Refining an antibody Fv against a Bacillaceae helix-turn-helix protein

The Fv covers a mostly helical surface on a helix-turn-helix protein from Bacillaceae. Exposed tyrosine and leucine side chains lie among arginines and glutamates, and short loops offer backbone groups for hydrogen bonding.

Target sequence: MRQKEKSNQFAIFLYNARLERGWSLREAGMRTGLEPSYINRLERGKRINPSVSTIQSLAVAFQVEMIDLAELVLQTLEKEKNNH

Starting Fv: VH: DVQLKQSGSSLVQPSQSLSVTCTVSGFSLTDYNVHWVRQSPGKGLEWLGVISSDGSTVYNAAFISRLSITKDNSKSQVFFKMNSLQARDTAIYYCARDYENEGDLGPLDYWGQGTSVTVSS VL: DIQVTQTPSSLSASLGGKVTITCKTSQDNYDQMAWYQHKPGKGPRLLIHYASRLSPGIPSRFSGSGSGRDYSFSISNLEPEDIATYYCLQLDPPWTFGGGTKLEIK

Computed backbone of the complex, before any changes:
């Protein structure tokens, strides 16, 4: 199975963090200040390079360390470089 | 091979509790979420709640006062408990795996066989 | 909470034909719609997720479309094994199933 070695660990984390809190995309949008459709695209792995300010907004809303989220984004970007 | 196996059918008297065990194989409960869904004769499918990989739970508001979902990761088991059953709770209860929103896999992609629960009148 | 209206509640169609089932949500749910086939004695089977993505192992005669508040699911070239009840599931918490559509083949 592909759980821990999936190509987009940031997207996986974000989906599960929202589900754990029972948040709709609309509710996550209100808490993060991000558009719900953009959060949806992040969770689906359709946007893999969010800005630093986006990562900070997510970290604040989900009450996680910004550096931990940034690390997941970097892991995702490194894996995508290998795909050309 | 991914499987979810549920404990067998139950006949429950009014006001009693229902307990269903879902034993999983082919995946880890630390990596996946498990949902509970029921199918009743008059209402079709109805989502009841979820236990996430980290052990957090979210319940359907209509059931939150009488529903408890727990798990034991080392035994690969999820435990569903619902209290104060009445005739309207007669249904088939299912556990189902939720996979992350990545790749080809989707939500509730593998389901248990169902546990038929009859609440006697 | 997002309300889901699934229509029709039942269908009758001929082998080899095509049927279409719709689900409407009370609010935009951002393509978070899945479709399930449910037969007696078995757990539901995931057919489509994210509105239009075919689940692994599902024949291409099953399809889904839509966005926003309006979603459709179709079965082409109907076969006898397609006799079942079909449900949509909107996946923006709280998760909500449609009322179901019973498909009969005459």
């Amino acid at each position: 199975m592909r759980q821990k070695e999936k190509s987009n660990q940031f997207a996986i984390f974000l989906y599960n963090a929202r589900l754990e809190r029972g948040w709709s995309l609309r509710e996550a949008g209100m808490r993060t200040g991000l558009e719900p459709s953009y959060i949806n695209r992040l969770e689906r792995g359709k946007r893999i390079n969010p800005s630093v300010s986006t990562i900070q907004s997510l970290a604040v809303a989900f009450q996680v360390e910004m550096i931990d989220l940034a690390e997941l984004v970097l892991q995702t970007l490194e894996k995508e470089k290998n795909n050309h | 091979d991914v499987q979810l196996k549920q404990s067998g059918s139950s006949l429950v008297q009014p006001s009693q509790s229902l307990s269903v065990t879902c034993t999983v194989s082919g995946f880890s409960l630390t990596d996946y979420n498990v949902h509970w869904v029921r199918q009743s004769p008059g209402k079709g499918l109805e989502w009841l709640g979820v236990i996430s990989s980290d052990g957090s739970t979210v319940y359907n508001a209509a059931f939150i006062s009488r529903l408890s979902i727990t798990k034991d990761n080392s035994k690969s088991q999820v435990f569903f408990k619902m209290n104060s059953l009445q005739a309207r709770d007669t249904a088939i209860y299912y556990c189902a795996r939720d996979y992350e929103n990545e790749g080809d896999l989707g939500p509730l992609d593998y389901w248990g066989q169902g546990t038929s629960v009859t609440v006697s009148s | 909470d997002i309300q889901v209206t699934q229509t029709p509640s039942s269908l009758s169609a001929s082998l080899g034909g095509k049927v279409t089932i719709t689900c409407k949500t009370s609010q935009d749910n951002y393509d978070q719609m899945a479709w399930y086939q449910h037969k007696p004695g078995k757990g539901p089977r995931l057919l489509i997720h994210y509105a239009s993505r075919l689940s692994p192992g599902i024949p291409s005669r099953f399809s889904g479309s839509g966005s926003g508040r309006d979603y459709s699911f179709s079965i082409s070239n109907l076969e006898p094994e397609d006799i079942a009840t079909y449900y949509c599931l909107q996946l923006d918490p709280p998760w909500t199933f449609g009322g179901g559509t019973k498909l009969e083949i005459k």

Every structure and binding outcome here comes from computation, with no experiment behind it. Numbering runs sequentially along each chain, rather than by an antibody scheme. Antibody residues are marked heavy or light, and unmarked residues are the target's. Each variant is made from and compared with the template, meaning the best design so far.

1. Heavy L105E alters a CDR-H3 residue with no stable contact. Light D92L removes a CDR-L3 aspartate that salt-bridges R18, rests against S24 and hydrogen-bonds to the L25 backbone. Predicted affinity decreases sharply, and no reliable binding mode emerges. Leucine cannot make either polar interaction, a plausible cause, though the heavy substitution may contribute.

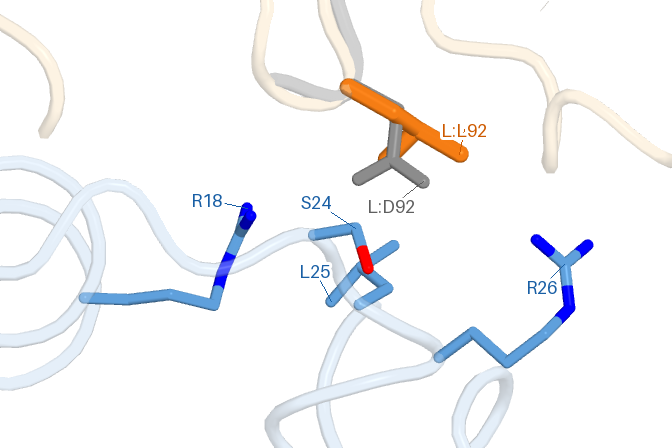
Light D92L overlaid on the template's pose near R18, S24 and L25, with the old side chain gray, the new one orange and target residues blue. The close-ups each come from a single predicted structure, whose polar contacts are dashed; the discussion ignores those that don't recur across predictions.

2. Heavy Y99N replaces a CDR-H3 tyrosine hydrogen-bonded to K6. Light Y30E replaces a CDR-L1 tyrosine that lies against L25, P36 and S37 while its backbone bonds to N40. The result is a large predicted loss, with the Fv's placement uncertain. A charge beside leucine and proline may be costly, but two rings disappear together.

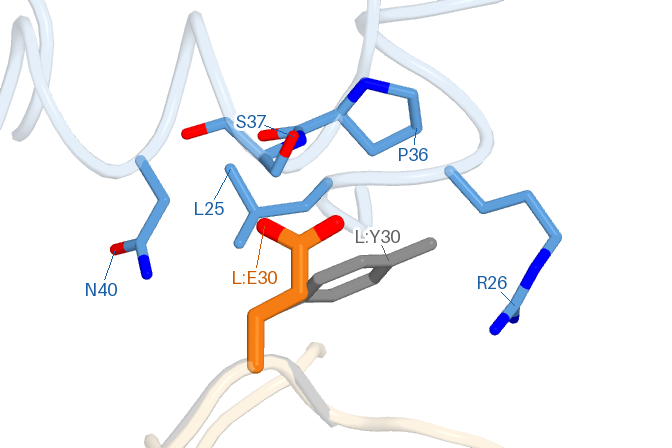
Light Y30E overlaid on the template's pose near L25, P36, S37 and N40.

3. Heavy V58L enlarges a CDR-H2 residue touching E20 and G22, and light Y30L replaces the ring on L25, P36 and S37. Predicted affinity decreases steeply. No dependable pose is available to explain why, although both substitutions keep hydrophobic character, so shape may matter.

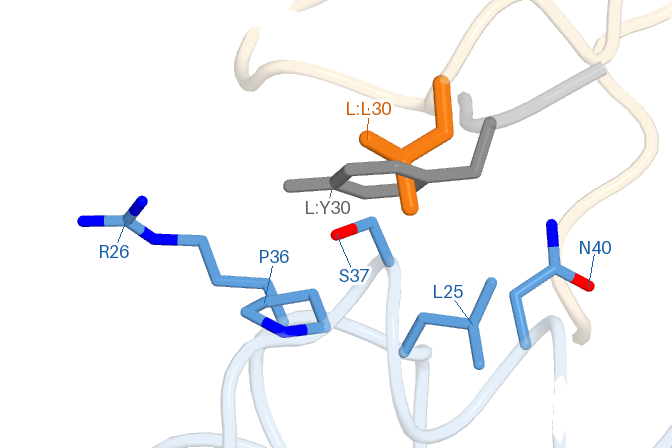
Light Y30L beside L25, P36, S37 and N40.

4. In CDR-H3, heavy E100Q neutralizes a glutamate that pairs with K6 and touches I12, while heavy P107Y changes a proline without lasting contacts. Predicted affinity increases, and both substitutions enter the template. The glutamine meets Y15 and hydrogen-bonds to N16, and heavy L105 also reaches Y15. The new tyrosine makes no persistent contact, so either substitution may help by resettling the loop.

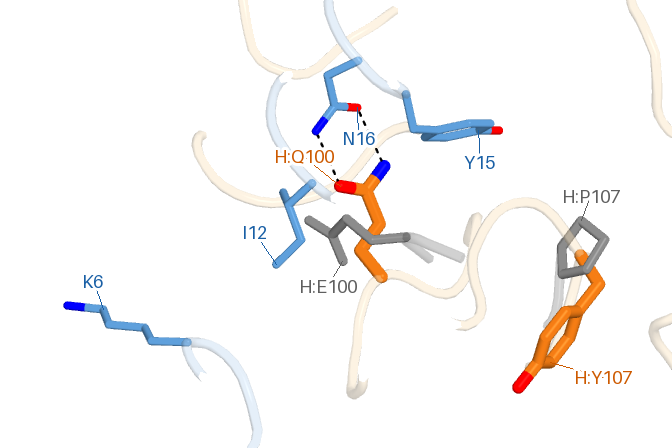
Heavy E100Q and heavy P107Y with K6, I12, Y15 and N16.

5. Heavy D98G removes a CDR-H3 side chain hydrogen-bonded to Y15. Light Y50W enlarges a CDR-L2 ring that bonds to N40 and leans on R44. This gives a predicted loss. Tryptophan touches both residues without the hydrogen bond, glycine loses Y15, and other heavy-chain contacts with Y15, N16 and L19 vanish, suggesting a looser hold on that helix.

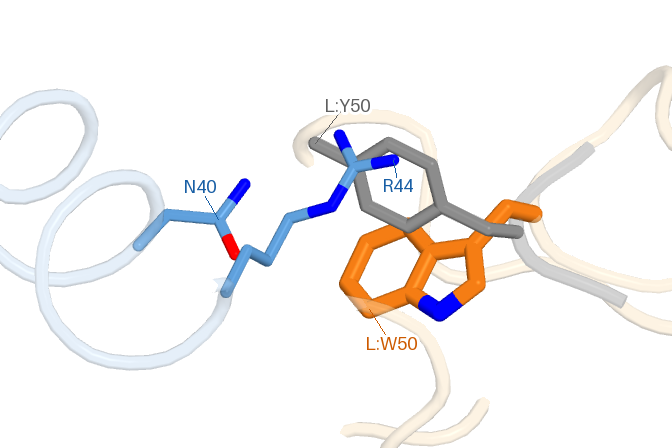
Light Y50W beside N40 and R44.

6. Heavy D54L removes a CDR-H2 acid close to E20, heavy D104Q changes a noncontacting CDR-H3 residue, and light Y30G strips the ring from L25, P36, S37 and N40. Predicted affinity decreases. Leucine still touches E20, but glycine keeps only the backbone bond to N40, and heavy V50 leaves L19. Lost packing probably outweighs any relief of charge repulsion.

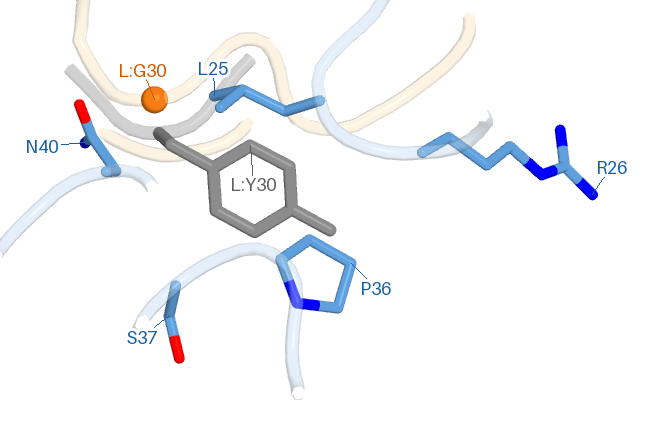
Light Y30G with L25, P36, S37 and N40.

7. Heavy G106I adds bulk at a CDR-H3 glycine that grazes Y15, and light D92N neutralizes the partner of R18. A large predicted loss follows. Asparagine retains S24 and the L25 backbone bond but not the salt bridge, isoleucine finds no stable partner, and the Fv shifts. The charge looks important, although replacing glycine could also distort the loop.

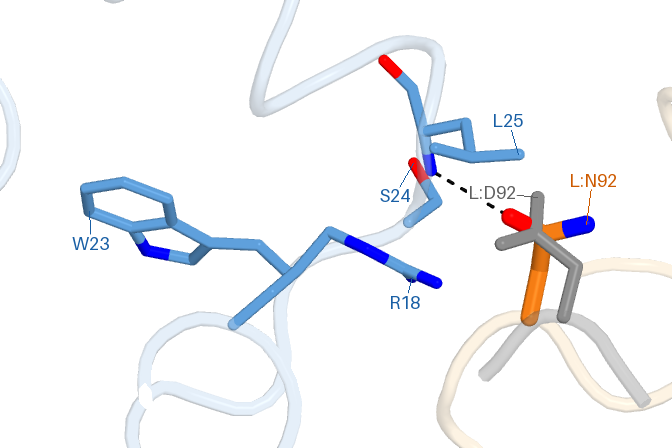
Light D92N with R18, W23, S24 and L25.

8. Heavy L105I reshapes the leucine lying on I12 and Y15, while heavy G106P stiffens its neighbor at the edge of Y15. Together they bring a predicted loss. Proline contacts Y15, but isoleucine only brushes N40 and R44. Heavy Q100 loses its N16 bond and light W95 leaves L19, consistent with an unfavorable loop rearrangement.

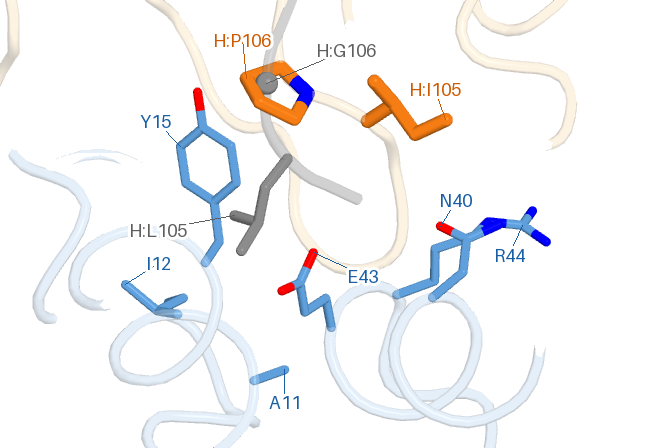
Heavy L105I and heavy G106P with I12, Y15, N40 and R44.

9. Heavy S56G trims a CDR-H2 serine touching E20, and light D92Y puts a ring in place of the aspartate engaging R18, S24 and L25. Predicted affinity decreases greatly, leaving no trustworthy pose. Three different replacements of light D92 now accompany large losses, which implicates it, though none is tested alone.

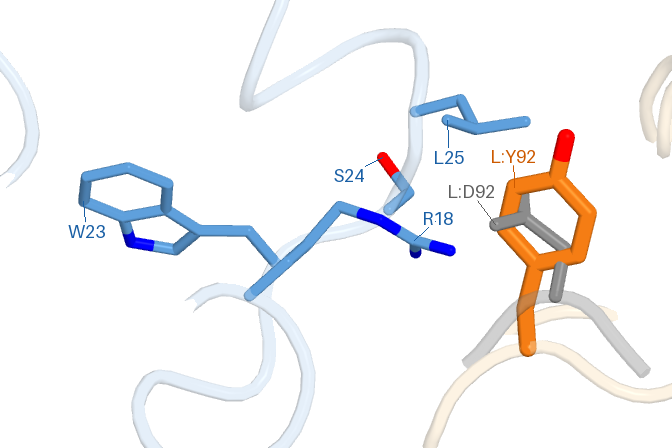
Light D92Y with R18, W23, S24 and L25.

10. Heavy D54R reverses the charge beside E20. Light R53K changes a CDR-L2 arginine near K46, and light W95F shrinks a CDR-L3 ring on L19. This is a predicted gain, and all three carry forward. The arginine salt-bridges E20, and heavy S52 adds a hydrogen bond there. Phenylalanine keeps L19, while lysine sits near another positive residue, R44. Turning repulsion into attraction at E20 is the likeliest explanation.

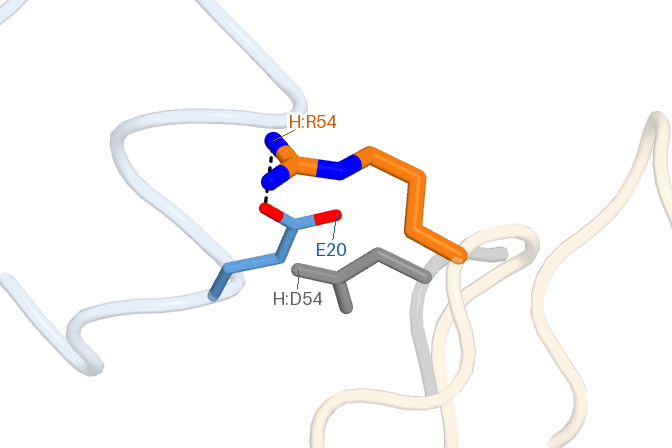
Heavy D54R beside E20.

11. Heavy D31T alters a CDR-H1 residue without steady contacts. Heavy E102S shortens a CDR-H3 glutamate that lies along K6, S7 and N8, bonding to the N8 backbone. Predicted affinity is essentially unchanged, so the template stays. Serine only skims K6 and S7, suggesting that these loop contacts add little overall.

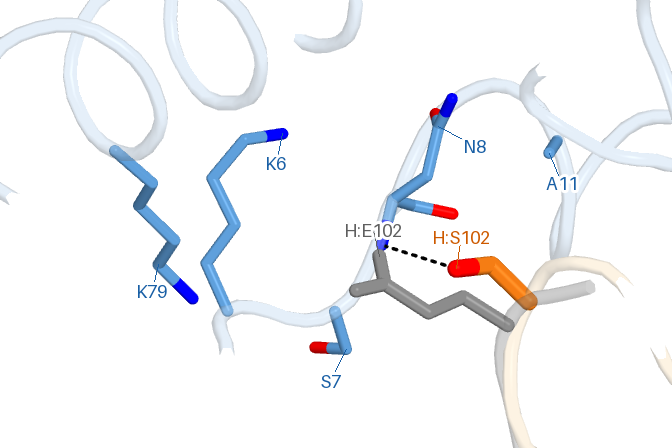
Heavy E102S with K6, S7 and N8.

12. Heavy D98L and heavy Q100S replace side chains hydrogen-bonded to Y15 and N16, respectively. Predicted affinity increases, making this the template. Leucine hardly reaches L19, while serine settles against Y15. The heavy G103 backbone bonds to R44, and heavy L105 gains E43 and R44, as heavy N33 and heavy V50 lose contacts. The benefit may come from CDR-H3 repositioning toward R44.

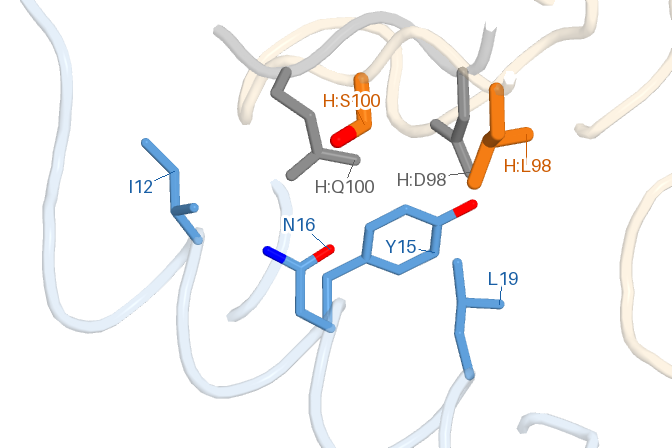
Heavy Q100S and heavy D98L with I12, Y15, N16 and L19.

13. Heavy N33Y enlarges a CDR-H1 residue grazing L19, heavy S100I changes a Y15 contact, and light Y30N replaces the ring on L25, P36, S37 and N40. There is no clear predicted change, and none is kept. The new tyrosine bonds to N16 and touches L19 and E20, isoleucine holds Y15, and asparagine retains L25 and N40. Added heavy-chain contacts may offset reduced light-chain packing.

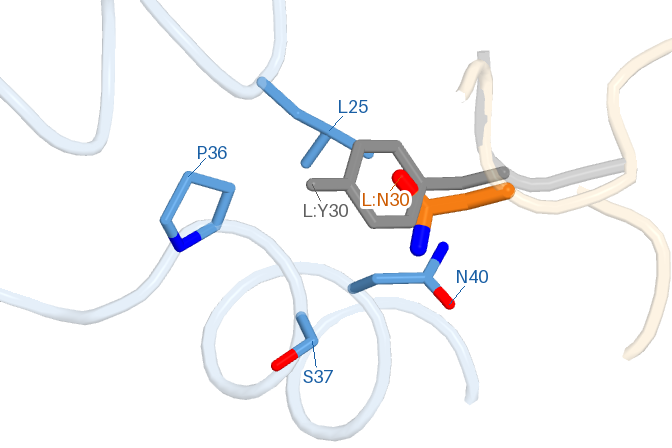
Light Y30N with L25, P36, S37 and N40.

14. Heavy S52T adds a methyl group to a CDR-H2 serine against E20, and light Y50N replaces a tyrosine now touching and hydrogen-bonding to R44. Predicted affinity holds about level, and the template stands. Threonine bonds to E20 and asparagine to R44. Other light-chain hydrogen bonds appear, perhaps compensating as heavy R54 loses its salt bridge.

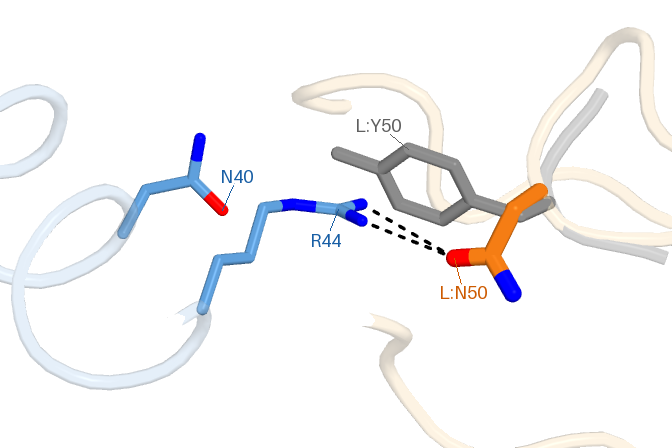
Light Y50N beside N40 and R44.

15. Heavy N33I and heavy S56H change residues in faint contact with L19 and E20, respectively. Light P93D replaces a CDR-L3 proline nestled against L19, G22 and W23. The predicted loss is large, with no convincing pose. Swapping a rigid, nonpolar residue for an acid there seems the likeliest cause, though the three are not separated.

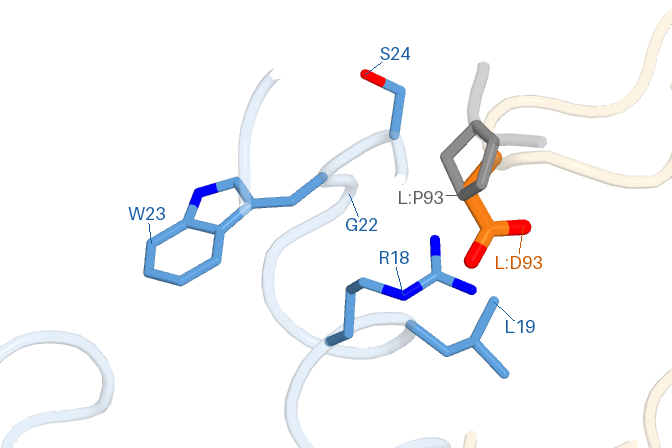
Light P93D with L19, G22 and W23.

16. Heavy S52T at the E20 contact is paired with heavy S100Q at the Y15 contact. Predicted affinity stays much the same, and neither is adopted. Both contacts persist and glutamine also reaches M1, suggesting that these positions tolerate some extra size.

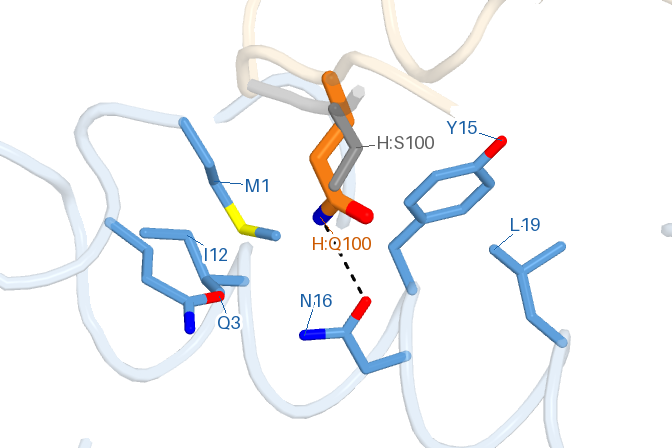
Heavy S100Q with M1, Y15 and N16.

The best design is variant 12, a large predicted gain over the start. It carries heavy D54R, heavy D98L, heavy E100S, heavy P107Y, light R53K and light W95F.

Final Fv: VH: DVQLKQSGSSLVQPSQSLSVTCTVSGFSLTDYNVHWVRQSPGKGLEWLGVISSRGSTVYNAAFISRLSITKDNSKSQVFFKMNSLQARDTAIYYCARLYSNEGDLGYLDYWGQGTSVTVSS VL: DIQVTQTPSSLSASLGGKVTITCKTSQDNYDQMAWYQHKPGKGPRLLIHYASKLSPGIPSRFSGSGSGRDYSFSISNLEPEDIATYYCLQLDPPFTFGGGTKLEIK

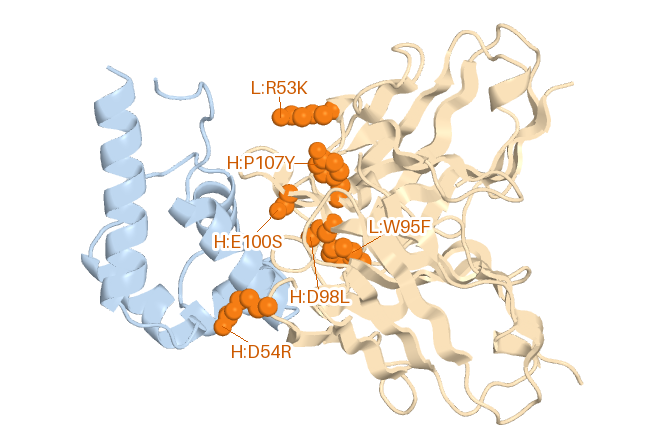
The final complex, with the target pale blue, the Fv pale orange and side chains that differ from the start as orange spheres.

Since every variant combines substitutions, the preferences at single positions are inferences. On the light chain, the predictions favor an acid at light 92 for R18 and the L25 backbone, and proline at light 93 against L19, G22 and W23. Tyrosine suits light 30, over L25 and P36, although asparagine is tolerated in one combination. Light 50 appears to want a hydrogen-bonding partner for R44.

On the heavy chain, they favor a positive side chain at heavy 54 facing E20, and a CDR-H3 that spans Y15 and R44, with leucine at heavy 105 and glycine at heavy 106. Heavy 100 accepts several neutral side chains. The changes to avoid are removing the light 92 charge, putting an acid at light 93, using glutamate, leucine or glycine at light 30, and making heavy 106 bulky or rigid.